Changing a minibinder against a bacterial replication protein

The target is a bacterial replication protein, or possibly one domain of it: MNALLMAMCFYYDPLSNKVLRSLREIALECGLATKSLSGEVSITRAIRALESLEKDFEFVACSSDCYSTAEIFFTPKLFEFLGVFPLSLSEARLKCLAAKNSGRESAADII

The starting minibinder is: PSDAEYGEELARRLGIEITPEIREFLRRAGARAALSLELAYRLSEKEGDPIEEVIRLFRRFAQ

The two are predicted to dock like this:
Amino acid sequence: MNALLMAMCFYYDPLSNKVLRSLREIALECGLATKSLSGEVSITRAIRALESLEKDFEFVACSSDCYSTAEIFFTPKLFEFLGVFPLSLSEARLKCLAAKNSGRESAADII
Amino acid sequence: PSDAEYGEELARRLGIEITPEIREFLRRAGARAALSLELAYRLSEKEGDPIEEVIRLFRRFAQ
């Protein structure tokens, strides 16, 4: 749970409220993928963790039950758990929007 | 104010020590990176993870 959620924080986009990577991409990039006994790459631990984050903790909402490719959204419950106030989120969103409008920052800078 | 100044102020409010590594990262990464750092730091506080690991991951994903 901890490693996966921490990695998702780094991909979180406050403008779209989405994590800008799929679970599969995050697992491969962050070393959450494991090798099976045959040497094949598995993200089963990441899938179980994401399911728990959605179903048990309600920290995220996923666009589908195909967790390896689903879009992942952060929920207000996650922000309450972390102690992140709605006003701080609004300030961050406004600053990101202002930078996009004035400085030509793009989604590429986020990815 | 610049994105780096915003990020440093946010880090200070969170109690994160501003090391040269953190300052350089915030200077390059902009306003989205400041929020990502806040979220990751608060999660690391809940889990007891070291701040250095948060910084290392942050640099990887912001580049």

All structures and changes in binding described here are computed predictions, not measurements.

The first mutant carries E38I, L39I and F58M, and versus the starting design, our first parent, it is probably the weaker binder. In the parent, L39 on helix 3 lies against the target's C9, Y12 and F79, F58 on helix 4 meets target F10, and E38 has no steady partner. The mutant cannot be placed reliably on the target. Reshaping two hydrophobic contacts at once may spoil the fit.

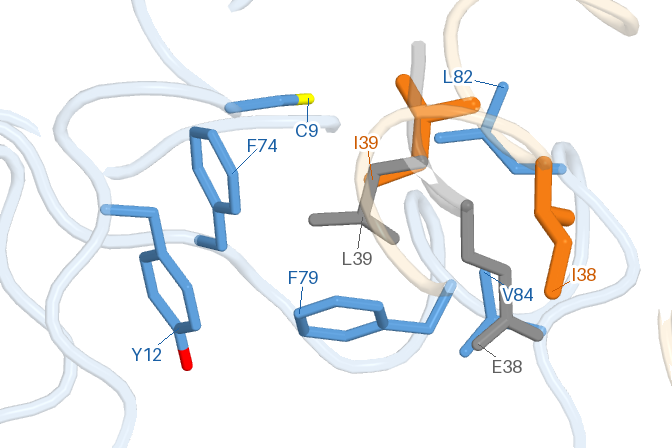
L39I and E38I near target C9, Y12, F79 and V84, with old side chains gray, new ones orange and target residues blue. Dashes in these pictures mark polar contacts in a single prediction; some don't hold up in repeat predictions, and the text doesn't count them.

With P1W, A31K and L43H, the binder shows a predicted loss of affinity compared with the parent, and its position becomes uncertain. P1 has no steady contact to lose. A31, however, sits against target K95, where another lysine could be repelled, and histidine is a polar substitute for L43 among the target's greasy L5, M6 and L82.

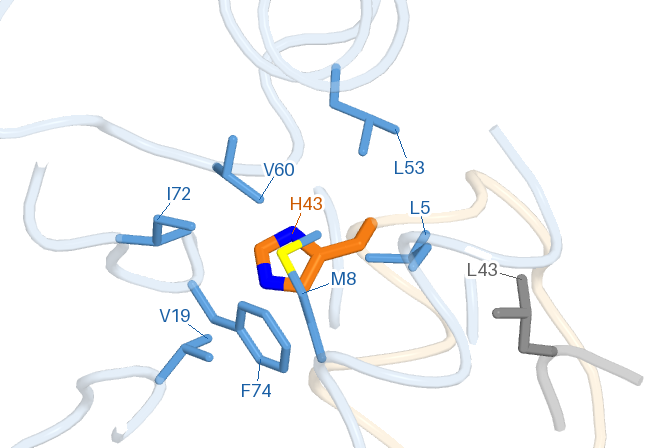
L43H, overlaid on the parent's pose, with target L5, M8 and F74.

There is reason to expect that L39F, R42T and E47K together make binding weaker. Again no dependable complex emerges. A ring may crowd the site of L39, threonine may not reach target L82 as R42 does, and E47K reverses a charge beside target N2.

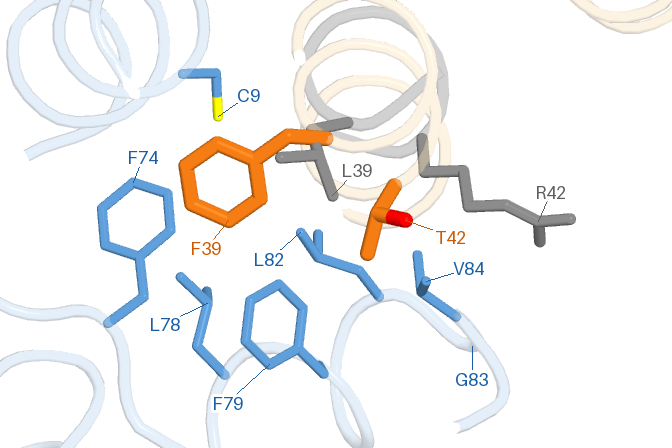
L39F and R42T, overlaid on the parent's pose, with target C9, F79 and L82.

Once L35F, K46L and F61E are made, the binder is predicted to grip about as tightly as the parent. F35 keeps the leucine's contacts with target Y12, P14, L89 and A92 and adds V84. L46 gains target L82 but cannot make the lysine's hydrogen bond to the F81 backbone, while E61 trades target Y11 for a salt bridge with R21. Gains and losses plausibly cancel, and the parent stays.

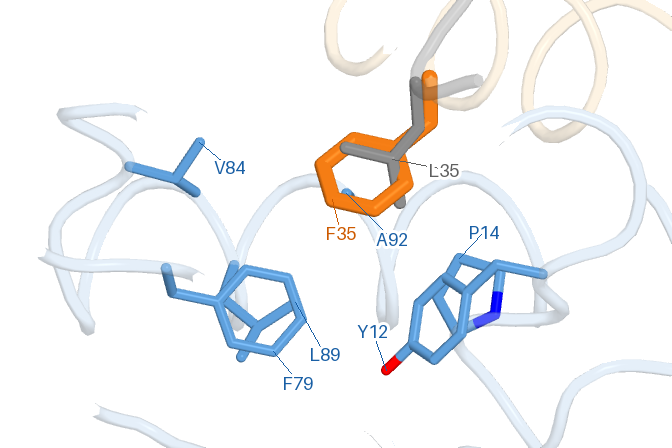
L35F among target Y12, P14, V84, L89 and A92.

Versus the parent, the R32T, L35D mutant is probably the weaker binder. It has no well-defined placement. The parent's R32 reaches from a loop to hydrogen-bond with the target's F10 backbone, which threonine is likely too short to do. Aspartate at 35 would put a charge into a hydrophobic site that has just accepted phenylalanine.

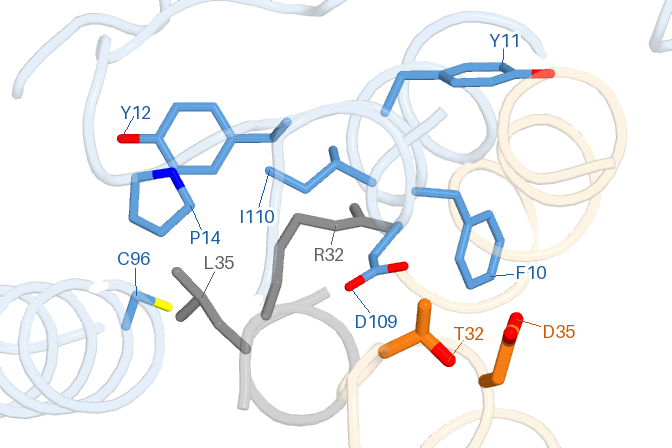
R32T and L35D, overlaid on the parent's pose, with target F10, Y12, P14 and I110.

The binder carrying F25H, E47L and L57F shows a predicted gain in affinity over the parent. L47 keeps target N2 and adds M6. F57 gives up target F10 but spreads across A3, M6 and A7, where the small alanines leave room for a ring. Position 25 has no steady contact before or after. Better coverage of this nonpolar helix is the likely explanation, though no change is tested alone. This becomes the parent.

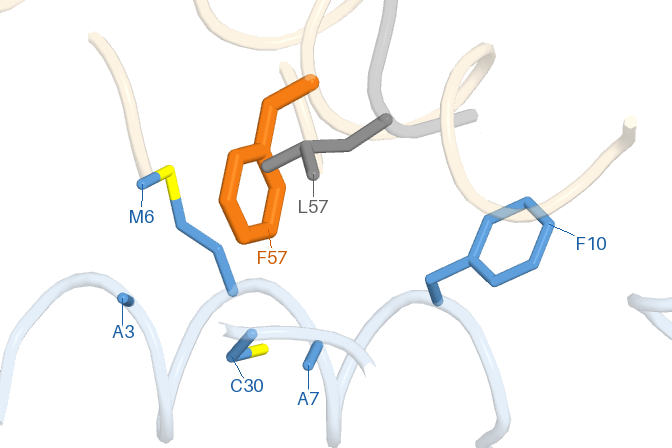
L57F beside target A3, M6, A7 and F10.

We can expect A29Q and D49V to make binding much stronger. Both lie in binder loops, at positions that had no steady contact. Q29 now just grazes target F10, V49 still has no partner, and binder R42 loses a hydrogen bond to the target's G83 backbone. The contacts do not explain so large a gain. Both changes are carried forward.

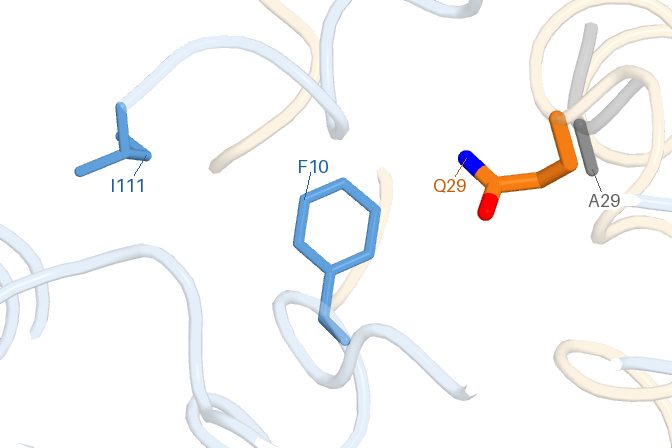
A29Q near target F10 and I111.

Once S36R and F61A are made, the binder is predicted to hold the target far more loosely than the parent does. S36 has no steady contact in this parent, whereas R36 lies against target F10 and Y11 and hydrogen-bonds to the backbone of Y12 and I110. But F61 covered target A7, F10, Y11, E29 and C30, and alanine retains only F10. The binder shifts, and its D3 loses a salt bridge to target R104. The new bonds apparently do not compensate.

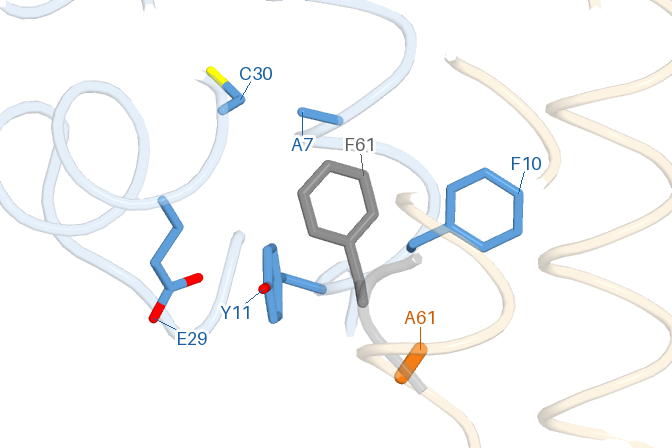
F61A with target A7, F10, Y11, E29 and C30.

Versus the same parent, the S36R, K46A, F61A mutant is probably a much weaker binder. The binder shifts again, with R36 against target F10 and Y11, and A46 gives up the hydrogen bond to the target's F81 backbone and the contact with L82. Since the other two changes fare badly without it, K46A need not be the cause.

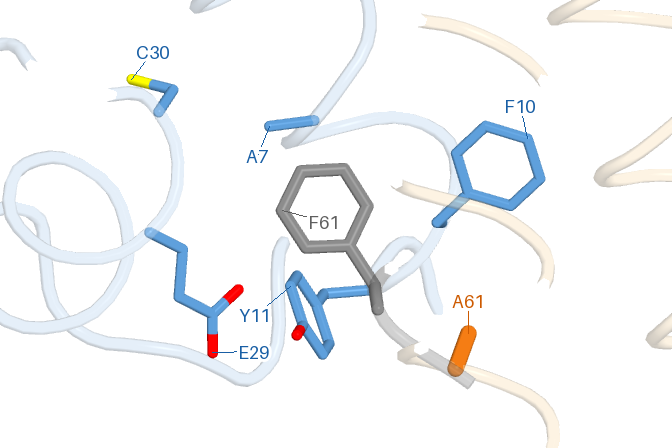
F61A in this mutant, with target A7, F10, Y11, E29 and C30.

Compared with the parent, the binder carrying S36R, R59E and F61A shows a predicted gain in affinity. Here R36 hydrogen-bonds to the backbone of target F10 and A108, and A61 touches F10 while its own backbone bonds to Y11. The binder's A31 and R32 also form hydrogen bonds with target D109.

R59E is all that separates this from the S36R, F61A mutant, so it makes the difference in this background, although neither residue at 59 has a steady target contact. The effect is presumably indirect, perhaps through charge balance or the seating of helix 4. All three changes enter the new parent.

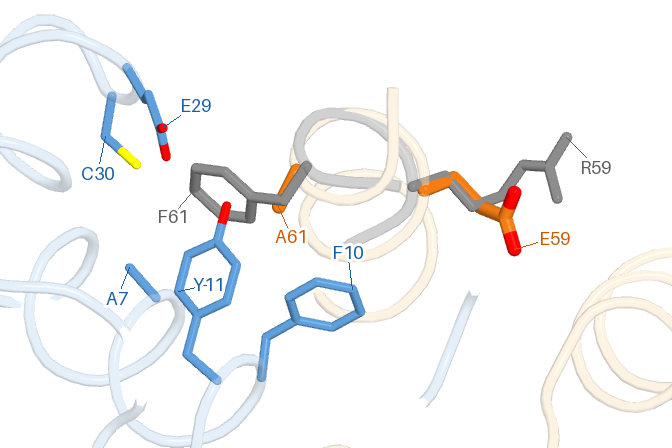
F61A and R59E, with target A7, F10, Y11, E29 and C30.

There is reason to expect that A31E, F57M and F58W make binding much weaker. E31 exchanges target C96 for A99 and brings its negative charge against D109. M57 loses the phenylalanine's contacts with target A3 and C30. W58 bonds to the target's M6 backbone and touches C9 and F10, but elsewhere the hydrogen bonds from binder Y6 to target E91 and from binder K46 to target F81 disappear. Charge repulsion and thinner packing could both contribute.

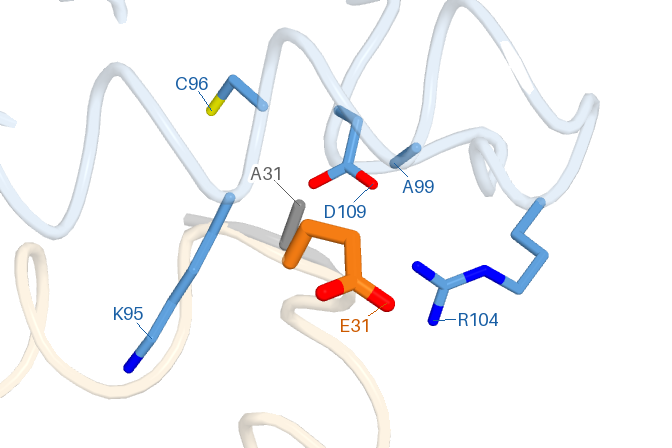
A31E near target K95, C96, A99 and D109.

With R32H, L35A and F57L in place, the predicted grip is far looser than the parent's, and the complex is poorly defined. By now R32 hydrogen-bonds to the backbone of target Y12 and D109 and rests against P14 and C96, a span histidine probably cannot match. The other changes shrink hydrophobic side chains, at 35 over target Y12, P14 and A92, and at 57 over A3, M6, A7 and C30.

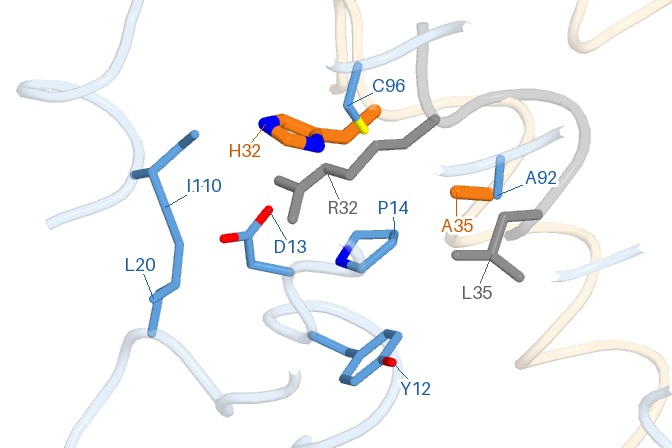
R32H and L35A with target Y12, P14, A92 and C96.

Versus the parent, the L39F, L43A, V54I mutant is probably far weaker. It finds no convincing position on the target. The three parent residues cover target M6 and C9, and enlarging two while cutting back the third may disrupt a close fit. Both mutants containing L39F fare worse, though always with other changes.

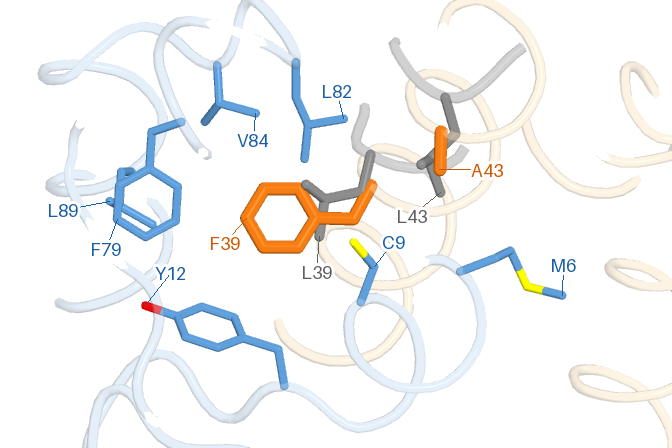
L39F and L43A with target M6, C9, F79 and L82.

The binder carrying Q29A, E38Q and A61Q shows a large predicted loss of affinity relative to the parent. Q38 keeps the glutamate's hydrogen bond to target S88 but loses V84, and Q61 keeps target F10 but loses the bond to Y11. A29, like Q29, only brushes the target. The binder shifts, parting its Y6 from target E91 and K95 and breaking the bond from its A31 to target D109, so the cost may be spread across the interface.

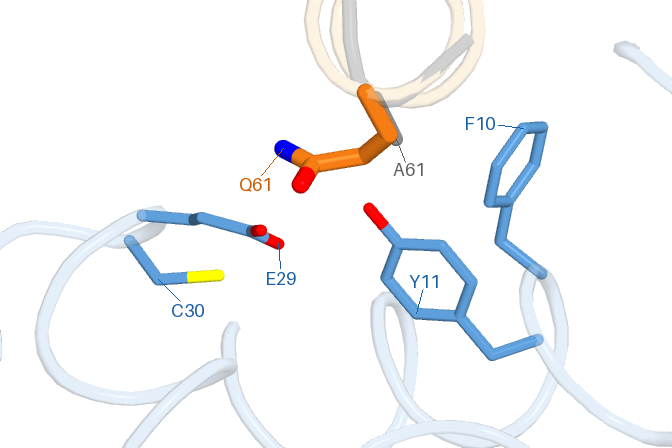
A61Q with target F10, Y11, E29 and C30.

We can expect R32N, E38L and A62W to weaken binding greatly. The model cannot settle on a complex. Asparagine lacks the reach of R32, leucine cannot make the side-chain hydrogen bond from E38 to target S88, and tryptophan may be too bulky where A62 meets target F10.

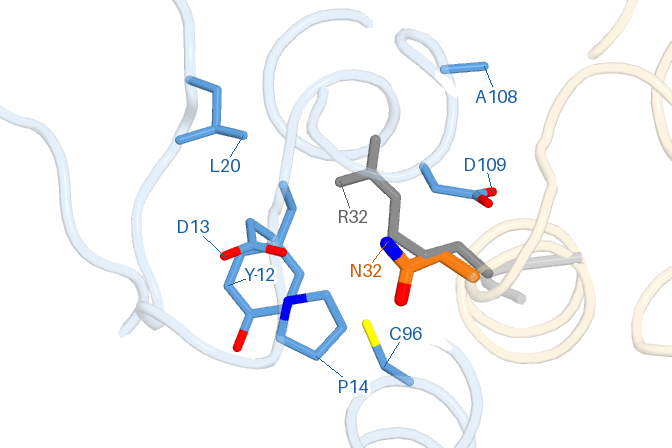
R32N near target Y12, P14, C96 and D109.

Once E38Q and A61R are made, the binder is predicted to grip far more loosely than the parent. Q38 keeps target V84 this time but loses S88. R61 touches target F10, Y11 and C30, yet the backbone bond to Y11 goes, as do bonds from binder A31 and R32 to target D109 and from binder R36 to target A108. Like the earlier E38Q mutant, this one also lengthens residue 61, so we cannot separate the two effects.

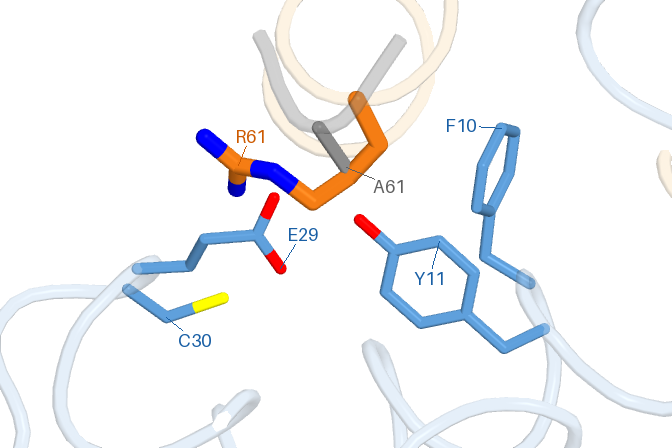
A61R with target F10, Y11, E29 and C30.

The best design overall is therefore the S36R, R59E, F61A mutant, which also inherits F25H, A29Q, E47L, D49V and L57F. It is predicted to bind far better than the start, with a confidently modelled interface.

Its sequence is: PSDAEYGEELARRLGIEITPEIREHLRRQGARAALRLELAYRLSEKLGVPIEEVIRFFERAAQ

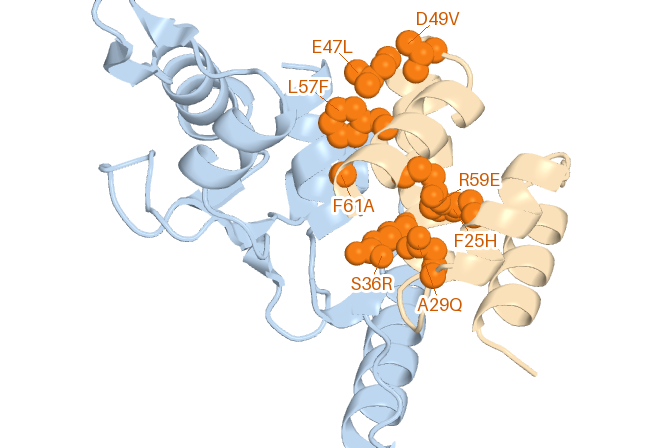
The final complex, with the target pale blue, the binder pale orange and side chains that differ from the start as orange spheres.

The predictions favor a hydrophobic face on binder helices 3 and 4: leucines at 39, 43 and 47, valine at 54 and phenylalanines at 57 and 58, covering the target's first helix around M6, C9 and F10. Position 35 suits leucine, and perhaps phenylalanine, against target Y12, P14 and A92. Around this core they favor long arginines at 32 and 36 that reach the target backbone, K46 bonding to target F81, and E38 bonding to target S88. On binder helix 1, D3, Y6 and R13 engage target E91 and K95.

Alanine at 31 is favored, as is alanine at 61 when accompanied by R36 and E59. Keep E59 and the Q29, V49 pair, even though they make little or no contact. As the changes come in groups, the cautions are tentative: avoid charges at 31 and 35, shorter residues at 32, small or polar ones at 43, reshaping 39, and combining the loss of E38 with a long polar residue at 61.